# Variants of a minibinder against a DUF1330 domain-containing protein

The target, a DUF1330 domain-containing protein from Gammaproteobacteria: MTLLPVFLHIESSPNLQESQAFQQYIGLAPQLMQQYGGVPIASYDVEEALDGGRSPKAFVVVSFPDREAIYAFFNDPAYQAIIPLRDKAFAHLRFFITSERI

The starting design, a helical minibinder of 92 residues: SNYEKDFEEVKKLLRELRRSRDVDEDLKLAEEILNILIKVAKEIGRKDAVENAKEILKNLPRIIAPQKHFVIMRIEVILAALEETDAEREAQ

This is the structural model for those sequences.
């Protein structure tokens, strides 16, 4: 029995001045997502911000079985422990929970 | 730059990787990309990029299927770092 999936949308700009922190974080975070059923299903490079505002470098969409799985991922102590690494690794980072429109 | 063709080949292979729907093809493409990046990183003298690319390559059989889009992101950051270093070398 499955409910419709929910998604974690990630807007990101890596900080190239902290590429080691980036590689350490991205070497760990996806495994933790996977433990909660998180599966990346799409990614896009950002070519241009049409409104002239802040532009991330990339979008990634991660499917999760439900929103509780997303909360459990972010609240996992193992994930909490790498937040300092995350804060160094990205110049821009935003997370959104989304779902299909009814 | 001596590496422009390598960078263009990596970008071509990344486009193929994004379009691929076959895990065995994904593995082969990602391995080929990472081997090019290791070669360029060694020649440019970016030891950190060599280490990062080798670590991804070592884990690739385990991570390519469940983490494909994150593997792509990690590769793109290595590529961007090498392009930046190459551009800085040419400006000097």
């Amino acid at each position: 029995m499955t409910l419709l999936p929910v998604f974690l949308h990630i807007e990101s700009s890596p900080n190239l001045q902290e590429s080691q922190a980036f590689q350490q974080y991205i070497g760990l975070a996806p495994q933790l997502m996977q433990q909660y059923g998180g599966v990346p299903i799409a990614s896009y490079d950002v070519e241009e911000a049409l409104d002239g505002g802040r532009s991330p470098k990339a979008f990634v969409v991660v499917s999760f079985p439900d929103r509780e799985a997303i909360y459990a991922f972010f609240n996992d102590p193992a994930y909490q422990a790498i937040i300092p690494l995350r804060d160094k690794a990205f110049a821009h980072l935003r997370f959104f929970i989304t779902s299909e429109r009814i | 730059s001596n590496y422009e063709k390598d960078f263009e080949e990596v970008k071509k292979l990344l486009r193929e990787l994004r379009r691929s729907r076959d895990v065995d093809e994904d593995l082969k493409l990602a391995e080929e990309i990472l081997n090019i990046l290791i070669k360029v990183a060694k020649e440019i003298g970016r030891k950190d990029a060599v280490e990062n690319a080798k670590e991804i390559l070592k884990n690739l059989p385990r991570i390519i299927a469940p983490q494909k889009h994150f593997v792509i992101m990690r590769i793109e950051v290595i590529l961007a770092a090498l392009e930046e270093t190459d551009a800085e070398r040419e400006a000097q």

The site lay where a helical stretch of the target meets its strands. The helical side supplied Phe22, Gln23, Ile26, Pro30 and Met33, the strands supplied Ile10, Pro14, Pro40, Ser43, Asp45, Val60 and Val62, and a loop added Leu16. Much of this surface is hydrophobic, with polar groups on both the helical and the strand side.

The starting binder covered it mainly with helix 4, through His69, Phe70, Met73, Arg74, Val77 and Ala80. From helix 1, Arg18 reached the target's Ser43 and Asp45, while Asn52 and Arg62 in helix 3 met the target's Gln23 and Gln31, respectively. All structures and effects described here were computed, and none was measured by experiment. Each step made a change to the current lead, the best binder up to that point.

Step 1. R74Y replaced an arginine in helix 4 that hydrogen-bonded to the target's Gln23 and lay against its Ile26. Our model estimated that the change greatly diminished binding, and the starting design remained the current lead. The variant could not be placed on the target with confidence. A rigid aromatic ring probably cannot reproduce the way arginine combines a flexible, nonpolar stem with a hydrogen-bonding tip.

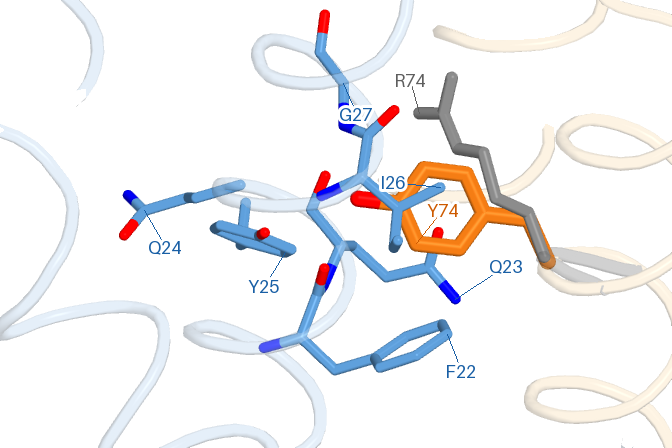
R74Y is overlaid on the earlier design's pose, with the old side chain in gray, the new one in orange and target residues Phe22 to Gly27 in blue. Here and below, any dashes link polar atoms that lie close in one sampled model; only those that persist from model to model count as bonds in the text.

Step 2. I78V shortened a helix 4 residue that only grazed the target's Gln23. Compared with the current lead, it gave about equivalent predicted binding and was not kept. Valine grazed Gln23 in the same way, so the missing carbon apparently contributed little.

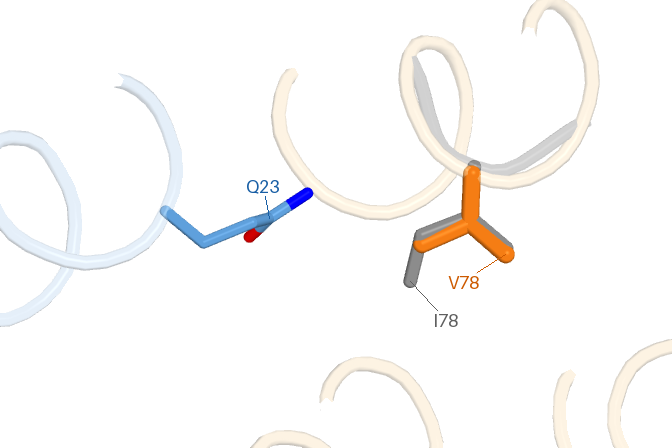
I78V is shown beside the target's Gln23.

Step 3. N52E put an acid in helix 3, where the asparagine had rested against the target's Gln23. With it in place, the binder was predicted to fall far short of the current lead, and the change was dropped. No reliable pose emerged. A charge may be poorly accommodated against this neutral, polar part of the target helix, though there were no contacts to confirm that.

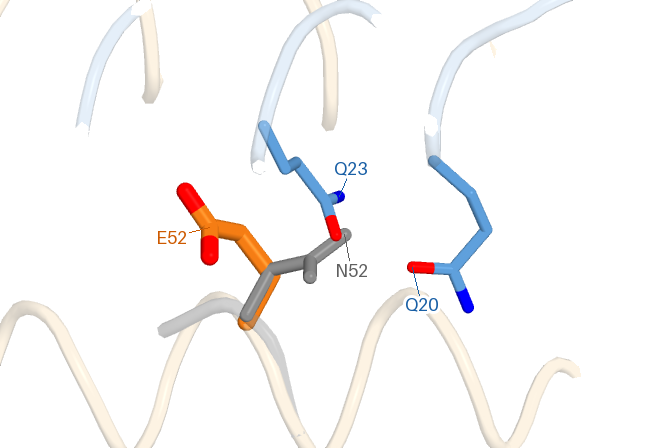
N52E is shown with the target's Gln20 and Gln23.

Step 4. H69P changed a histidine near the start of helix 4 that lay along the target's strand from Pro40 to Ser43, hydrogen-bonding to the backbone of Ile41, Ala42 and Ser43 and to the Ser43 side chain. The model estimated that this boosted binding, and the variant became the current lead. Pro69 sat against the target's Pro40 and Ser43 with none of those hydrogen bonds. The binder's Phe70 also lost contact with the target's Ile10 and Val62, as did its Met73 with the target's Ile26, so the contacts do not explain the gain. One possibility is that proline, which often suits the first turn of a helix, steadied this end of helix 4.

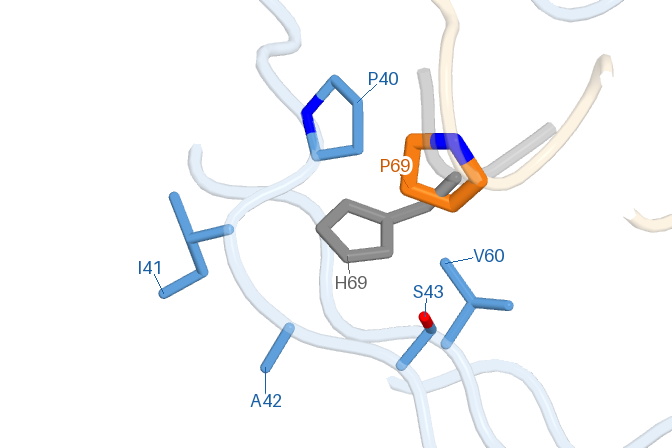
H69P is shown with the target's Pro40, Ile41, Ala42, Ser43 and Val60.

Step 5. N52R, made with Pro69 now in place, exchanged the asparagine next to the target's Gln23 for a long, basic side chain. Predicted binding was much looser than for the current lead, so Asn52 stayed. The model found no convincing arrangement of the complex. Since glutamate had also fared badly, the trouble was unlikely to be the sign of the charge, and the position may simply disfavor charged groups.

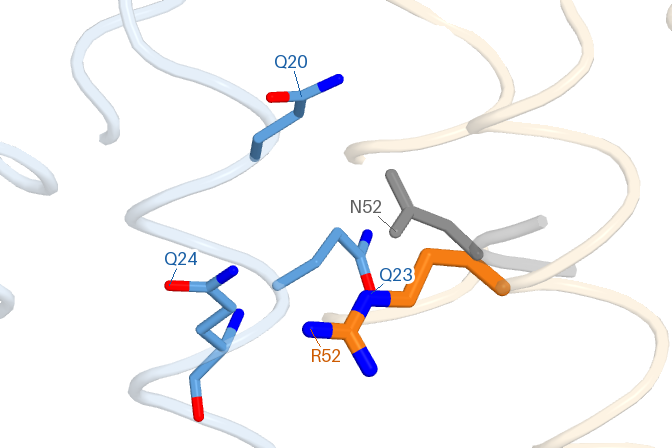
N52R is shown with the target's Gln20, Gln23 and Gln24.

Step 6. E84Q neutralized a glutamate far along helix 4 that made only glancing contact with the target's Gln17. In the calculation, this binder roughly matched the current lead, which was retained. Gln84 brushed the target's Leu16 instead. The charge seemed to matter little at this edge of the site.

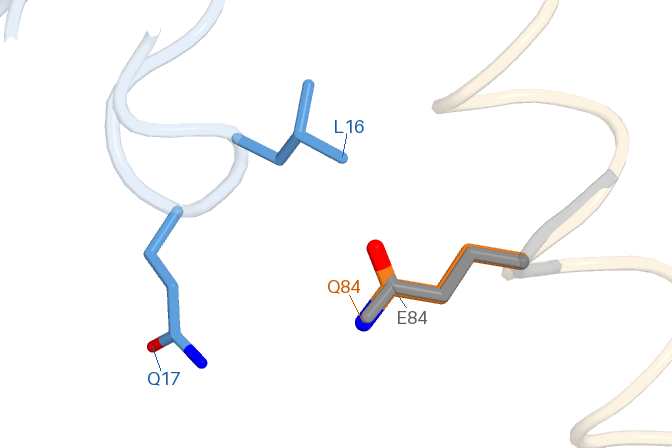
E84Q is shown near the target's Leu16 and Gln17.

Step 7. N52Y placed an aromatic ring where the binder's asparagine met the target's Gln23. By our model's estimate, binding was sharply diminished, and the change was set aside. The bound pose was again uncertain. Tyrosine is uncharged, so charge could not be the only constraint here, and a bulky ring may not fit between helix 3 and the target.

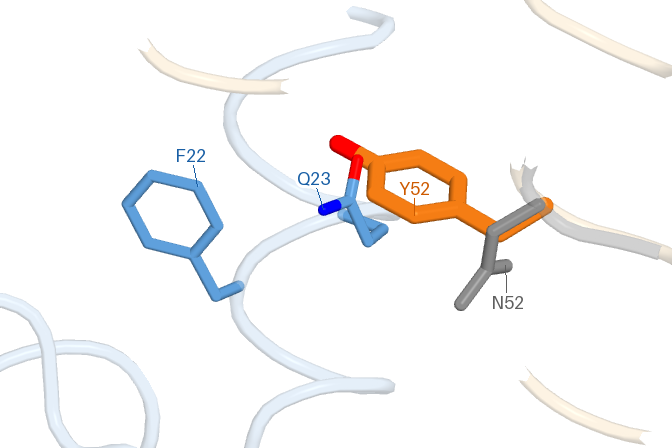
N52Y is overlaid on the earlier design's pose, beside the target's Phe22 and Gln23.

Step 8. Q67K altered the loop leading into helix 4, where the glutamine leaned on the target's Pro30. Relative to the current lead, it produced far looser computed binding and was rejected. With no dependable pose, the cause remained unclear. A neutral amide may be easier to hold against the nonpolar proline ring than a side chain whose charged tip needs water.

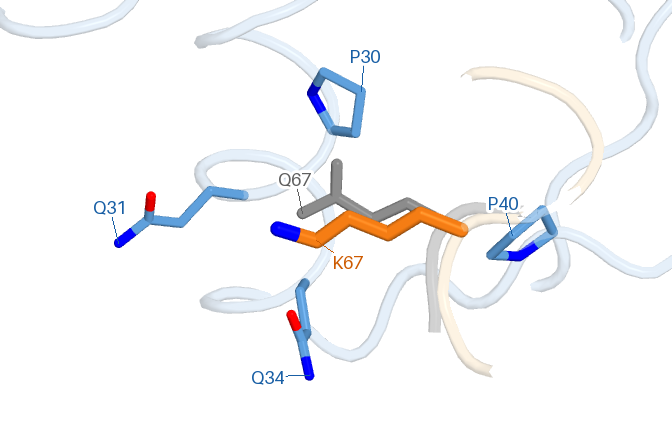
Q67K is shown with the target's Pro30, Gln31, Gln34 and Pro40.

Step 9. F70A removed the helix 4 ring that nestled among the target's Pro30, Met33, Pro40 and Val60. The resulting binder was predicted to underperform the current lead by a wide margin, and Phe70 was kept. Ala70 reached only Pro30, and some new packing of the binder's Arg74 on the target's Gln23 did not compensate. The ring had bridged the helical and strand sides of the site, and a methyl group most likely left that hydrophobic pocket unfilled.

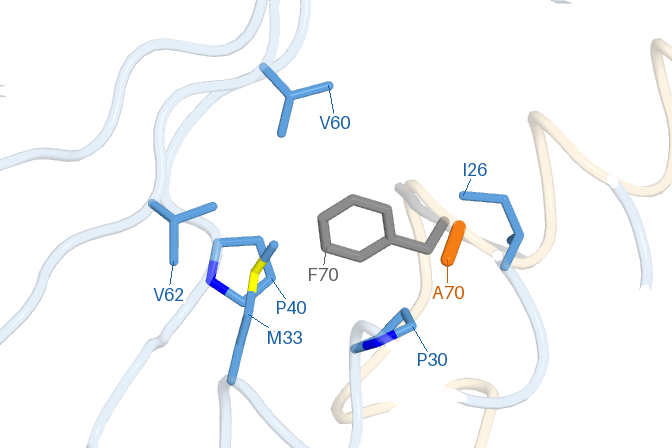
F70A is shown among the target's Ile26, Pro30, Met33, Pro40, Val60 and Val62.

Step 10. F70G took the whole side chain away from the same pocket of target residues Pro30, Met33, Pro40 and Val60. The model estimated a large loss of binding, and the current lead stood. This time it could not settle on a bound pose. Glycine presumably left the pocket empty, as alanine had, and its flexibility may also have loosened helix 4.

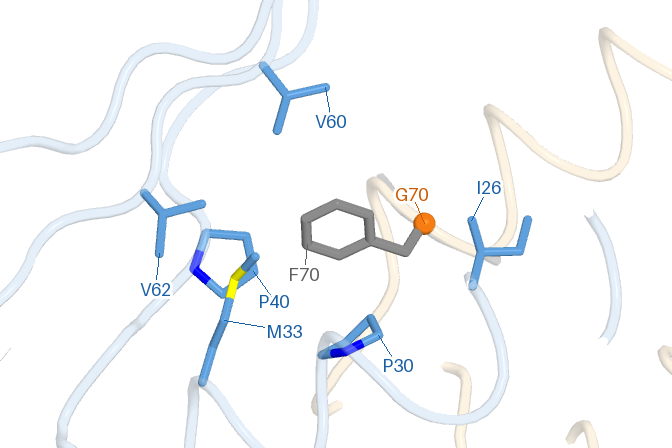
F70G is shown among the target's Ile26, Pro30, Met33, Pro40, Val60 and Val62.

Step 11. A81V enlarged a helix 4 alanine that had no consistent contact with the target. Compared with the current lead, it produced tighter predicted binding and was carried forward alongside H69P. Val81 lightly touched the target's Leu16 and Ser19. It may have extended the hydrophobic face of the helix toward the Leu16 loop, although such faint contacts are only a partial explanation.

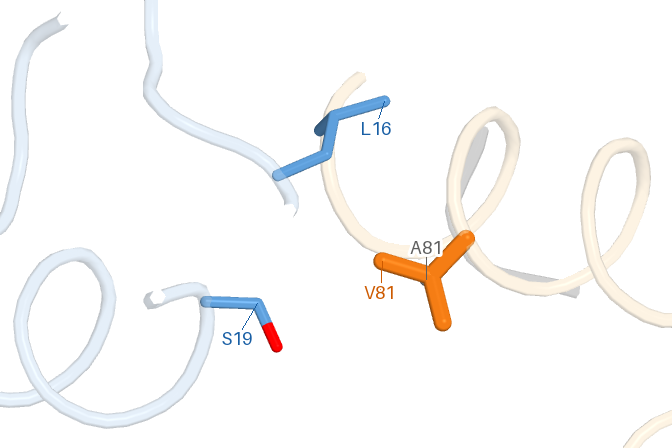
A81V is shown with the target's Leu16 and Ser19.

Step 12. N35K added a positive charge to helix 2, at an asparagine that did not steadily engage the target. With this change, the modelled binder was about level with the current lead, now H69P/A81V, and did not replace it. Lys35 found no lasting partner on the target either, as would be expected for a position away from the interface.

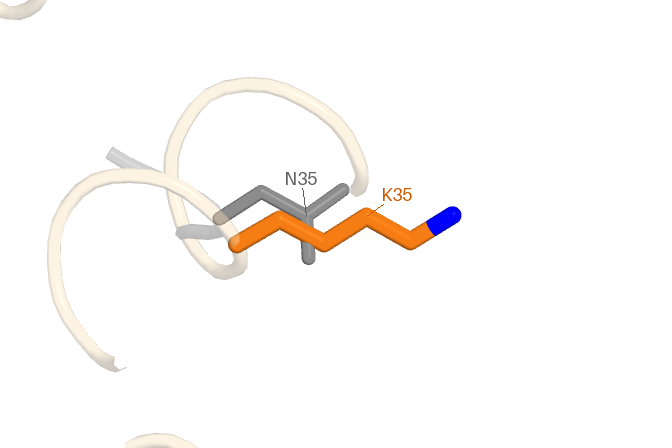
N35K is shown with no target residue near enough to be drawn.

Step 13. N52S put a smaller polar residue in place of the asparagine that rested on the target's Gln23. Our model estimated that binding was essentially unchanged, and the current lead kept its asparagine. Ser52 still lay against Gln23. The position evidently did not require an amide, and a small, neutral side chain seemed to avoid whatever had troubled glutamate, arginine and tyrosine.

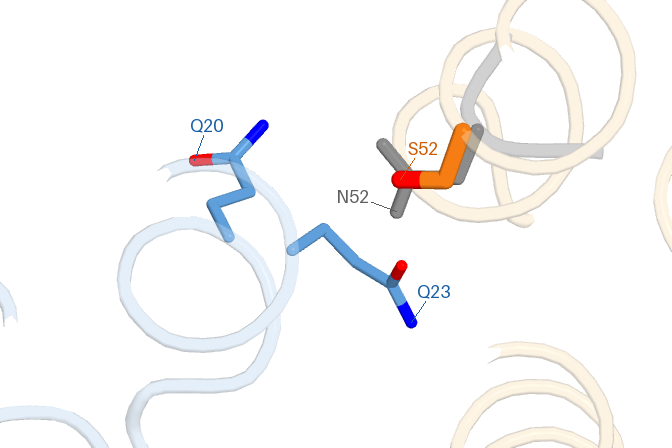
N52S is shown with the target's Gln20 and Gln23.

Step 14. V77W introduced tryptophan in helix 4, where valine fitted against the target's Pro14, Leu16 and Phe22. Computed binding was much looser than for the current lead, and the change was discarded. Trp77 kept those neighbors and also reached the target's Asn15 and Ser19, but the binder's Ala80 lost its contact with Leu16. The fused rings may have been large enough to prop the next turn of the helix off the target, so touching more residues did not mean a better fit.

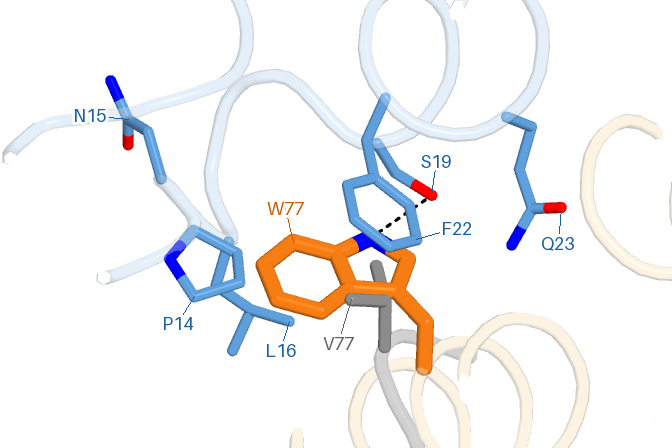
V77W is shown with the target's Pro14, Asn15, Leu16, Ser19, Phe22 and Gln23.

Step 15. I78T brought a hydroxyl to the helix 4 position where isoleucine skimmed the target's Gln23. The binder was predicted to perform about as well as the current lead, and the change was not adopted. Thr78 did form a hydrogen bond to Gln23. At the rim of an interface, such a bond probably just replaces one to water, for little net gain.

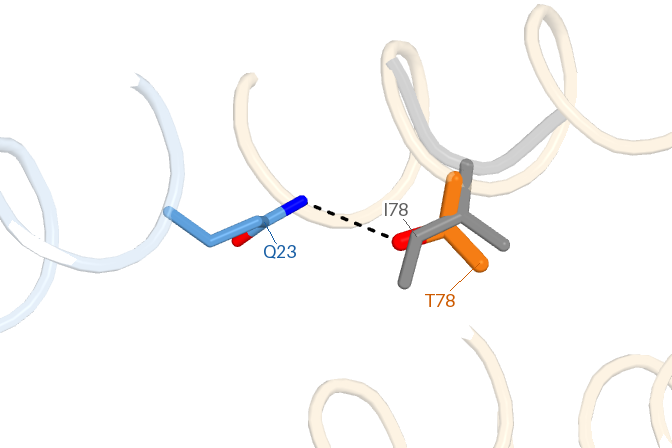
I78T is shown beside the target's Gln23.

Step 16. N52Q lengthened by one carbon the binder's amide side chain that lay on the target's Gln23. The model estimated no real change in binding, so the current lead stayed. Gln52 kept that contact and hydrogen-bonded to the target's Gln20, while the binder's Val81 settled more fully onto the target's Leu16. Glutamine is close to glutamate in size, which points to charge as the problem with N52E, although the two were tested on different leads.

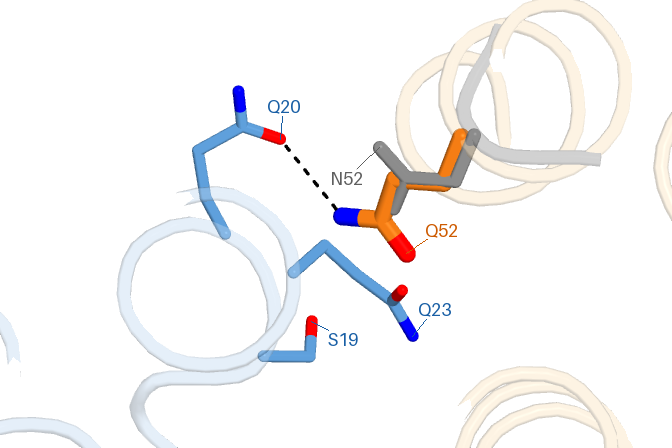
N52Q is shown with the target's Ser19, Gln20 and Gln23.

Step 17. E84Y substituted an aromatic ring for the helix 4 glutamate, which in the current lead just brushed the target's Leu16 and Gln17. It produced roughly equivalent predicted binding and was left out. Tyr84 made no persistent contact with the target. Together with E84Q, this suggested that the position lay beyond the useful part of the binding face.

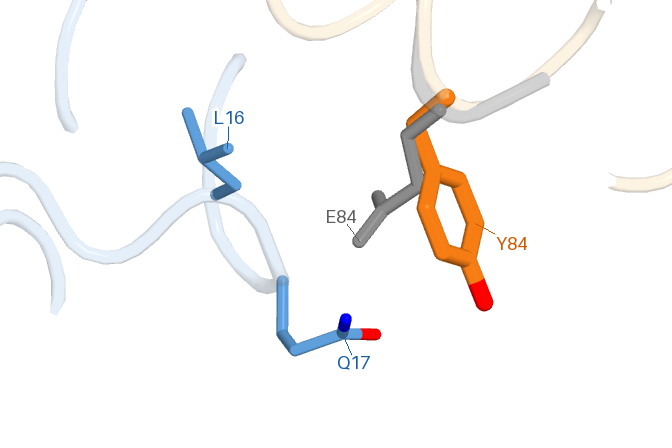
E84Y is shown near the target's Leu16 and Gln17.

Step 18. V77F put phenylalanine in place of the valine that contacted the target's Pro14, Leu16 and Phe22. With it, the binder about matched the current lead in the model, and Val77 remained. Phe77 reached the same target residues as tryptophan had, including Asn15 and Ser19, but the binder's Ala80 stayed on Leu16. The binder's Met73 also regained the target's Ile26, and its Glu84 hydrogen-bonded to the target's Gln17. The patch apparently had room for a single ring, though the added contacts brought no predicted advantage.

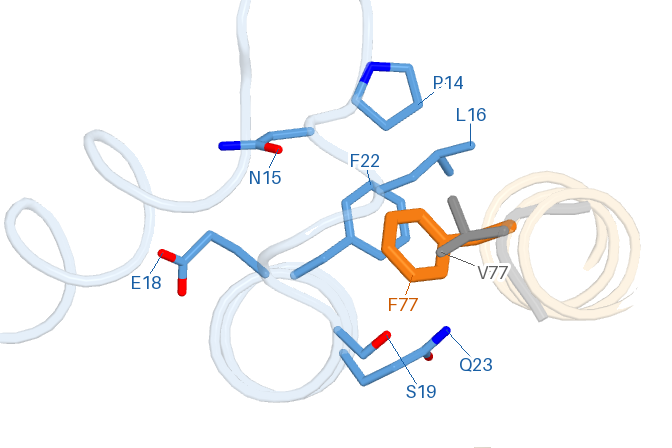
V77F is shown with the target's Pro14, Asn15, Leu16, Glu18, Ser19, Phe22 and Gln23.

Step 19. I78N placed an amide where the binder's isoleucine made marginal contact with the target's Gln23. Our model estimated that binding stayed about the same, and the change was not kept. Asn78 touched Gln23 just as lightly. As with valine and threonine, the side chain seemed too peripheral for its polarity to matter.

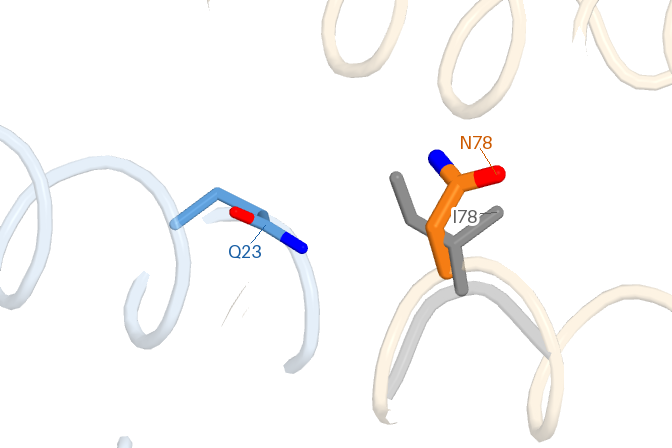
I78N is shown beside the target's Gln23.

The best design overall was H69P/A81V. Its predicted binding was far better than that of the starting design, and its interface was modelled with confidence.

Its sequence: SNYEKDFEEVKKLLRELRRSRDVDEDLKLAEEILNILIKVAKEIGRKDAVENAKEILKNLPRIIAPQKPFVIMRIEVILAVLEETDAEREAQ

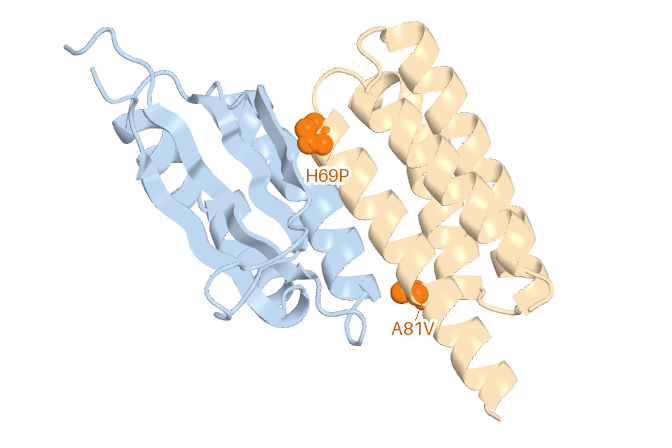
The whole final complex is shown with the target in pale blue, the binder in pale orange and the side chains changed by H69P/A81V as orange spheres.

For this target, the predictions favored a binder that lays one largely hydrophobic helix face across the junction of helix and strands. The binder's Phe70 filled the pocket formed by the target's Pro30, Met33, Pro40 and Val60. Its Met73, Val77 and Ala80 together covered the target's Phe22, Pro14 and Leu16, with valine or phenylalanine serving about equally at position 77. At the ends of this face, proline was preferred to histidine at 69, despite the lost hydrogen bonds, and valine to alanine at 81.

Around that core, the predictions favored arginine at binder position 74, against the target's Gln23 and Ile26, and glutamine at 67, against its Pro30. Binder position 52 suited a neutral polar residue of modest size: asparagine, serine or glutamine. The binder's Arg18 kept a salt bridge to the target's Asp45, and its Glu76 sat near that same acid, but these residues, like Met73 and Ala80, were never varied, so their worth is untested. Binder positions 35, 78 and 84 were indifferent to the changes tried. What the predictions argued against was shrinking Phe70 to alanine or glycine, tryptophan at 77, tyrosine at 74, lysine at 67, and a charge or a bulky ring at 52.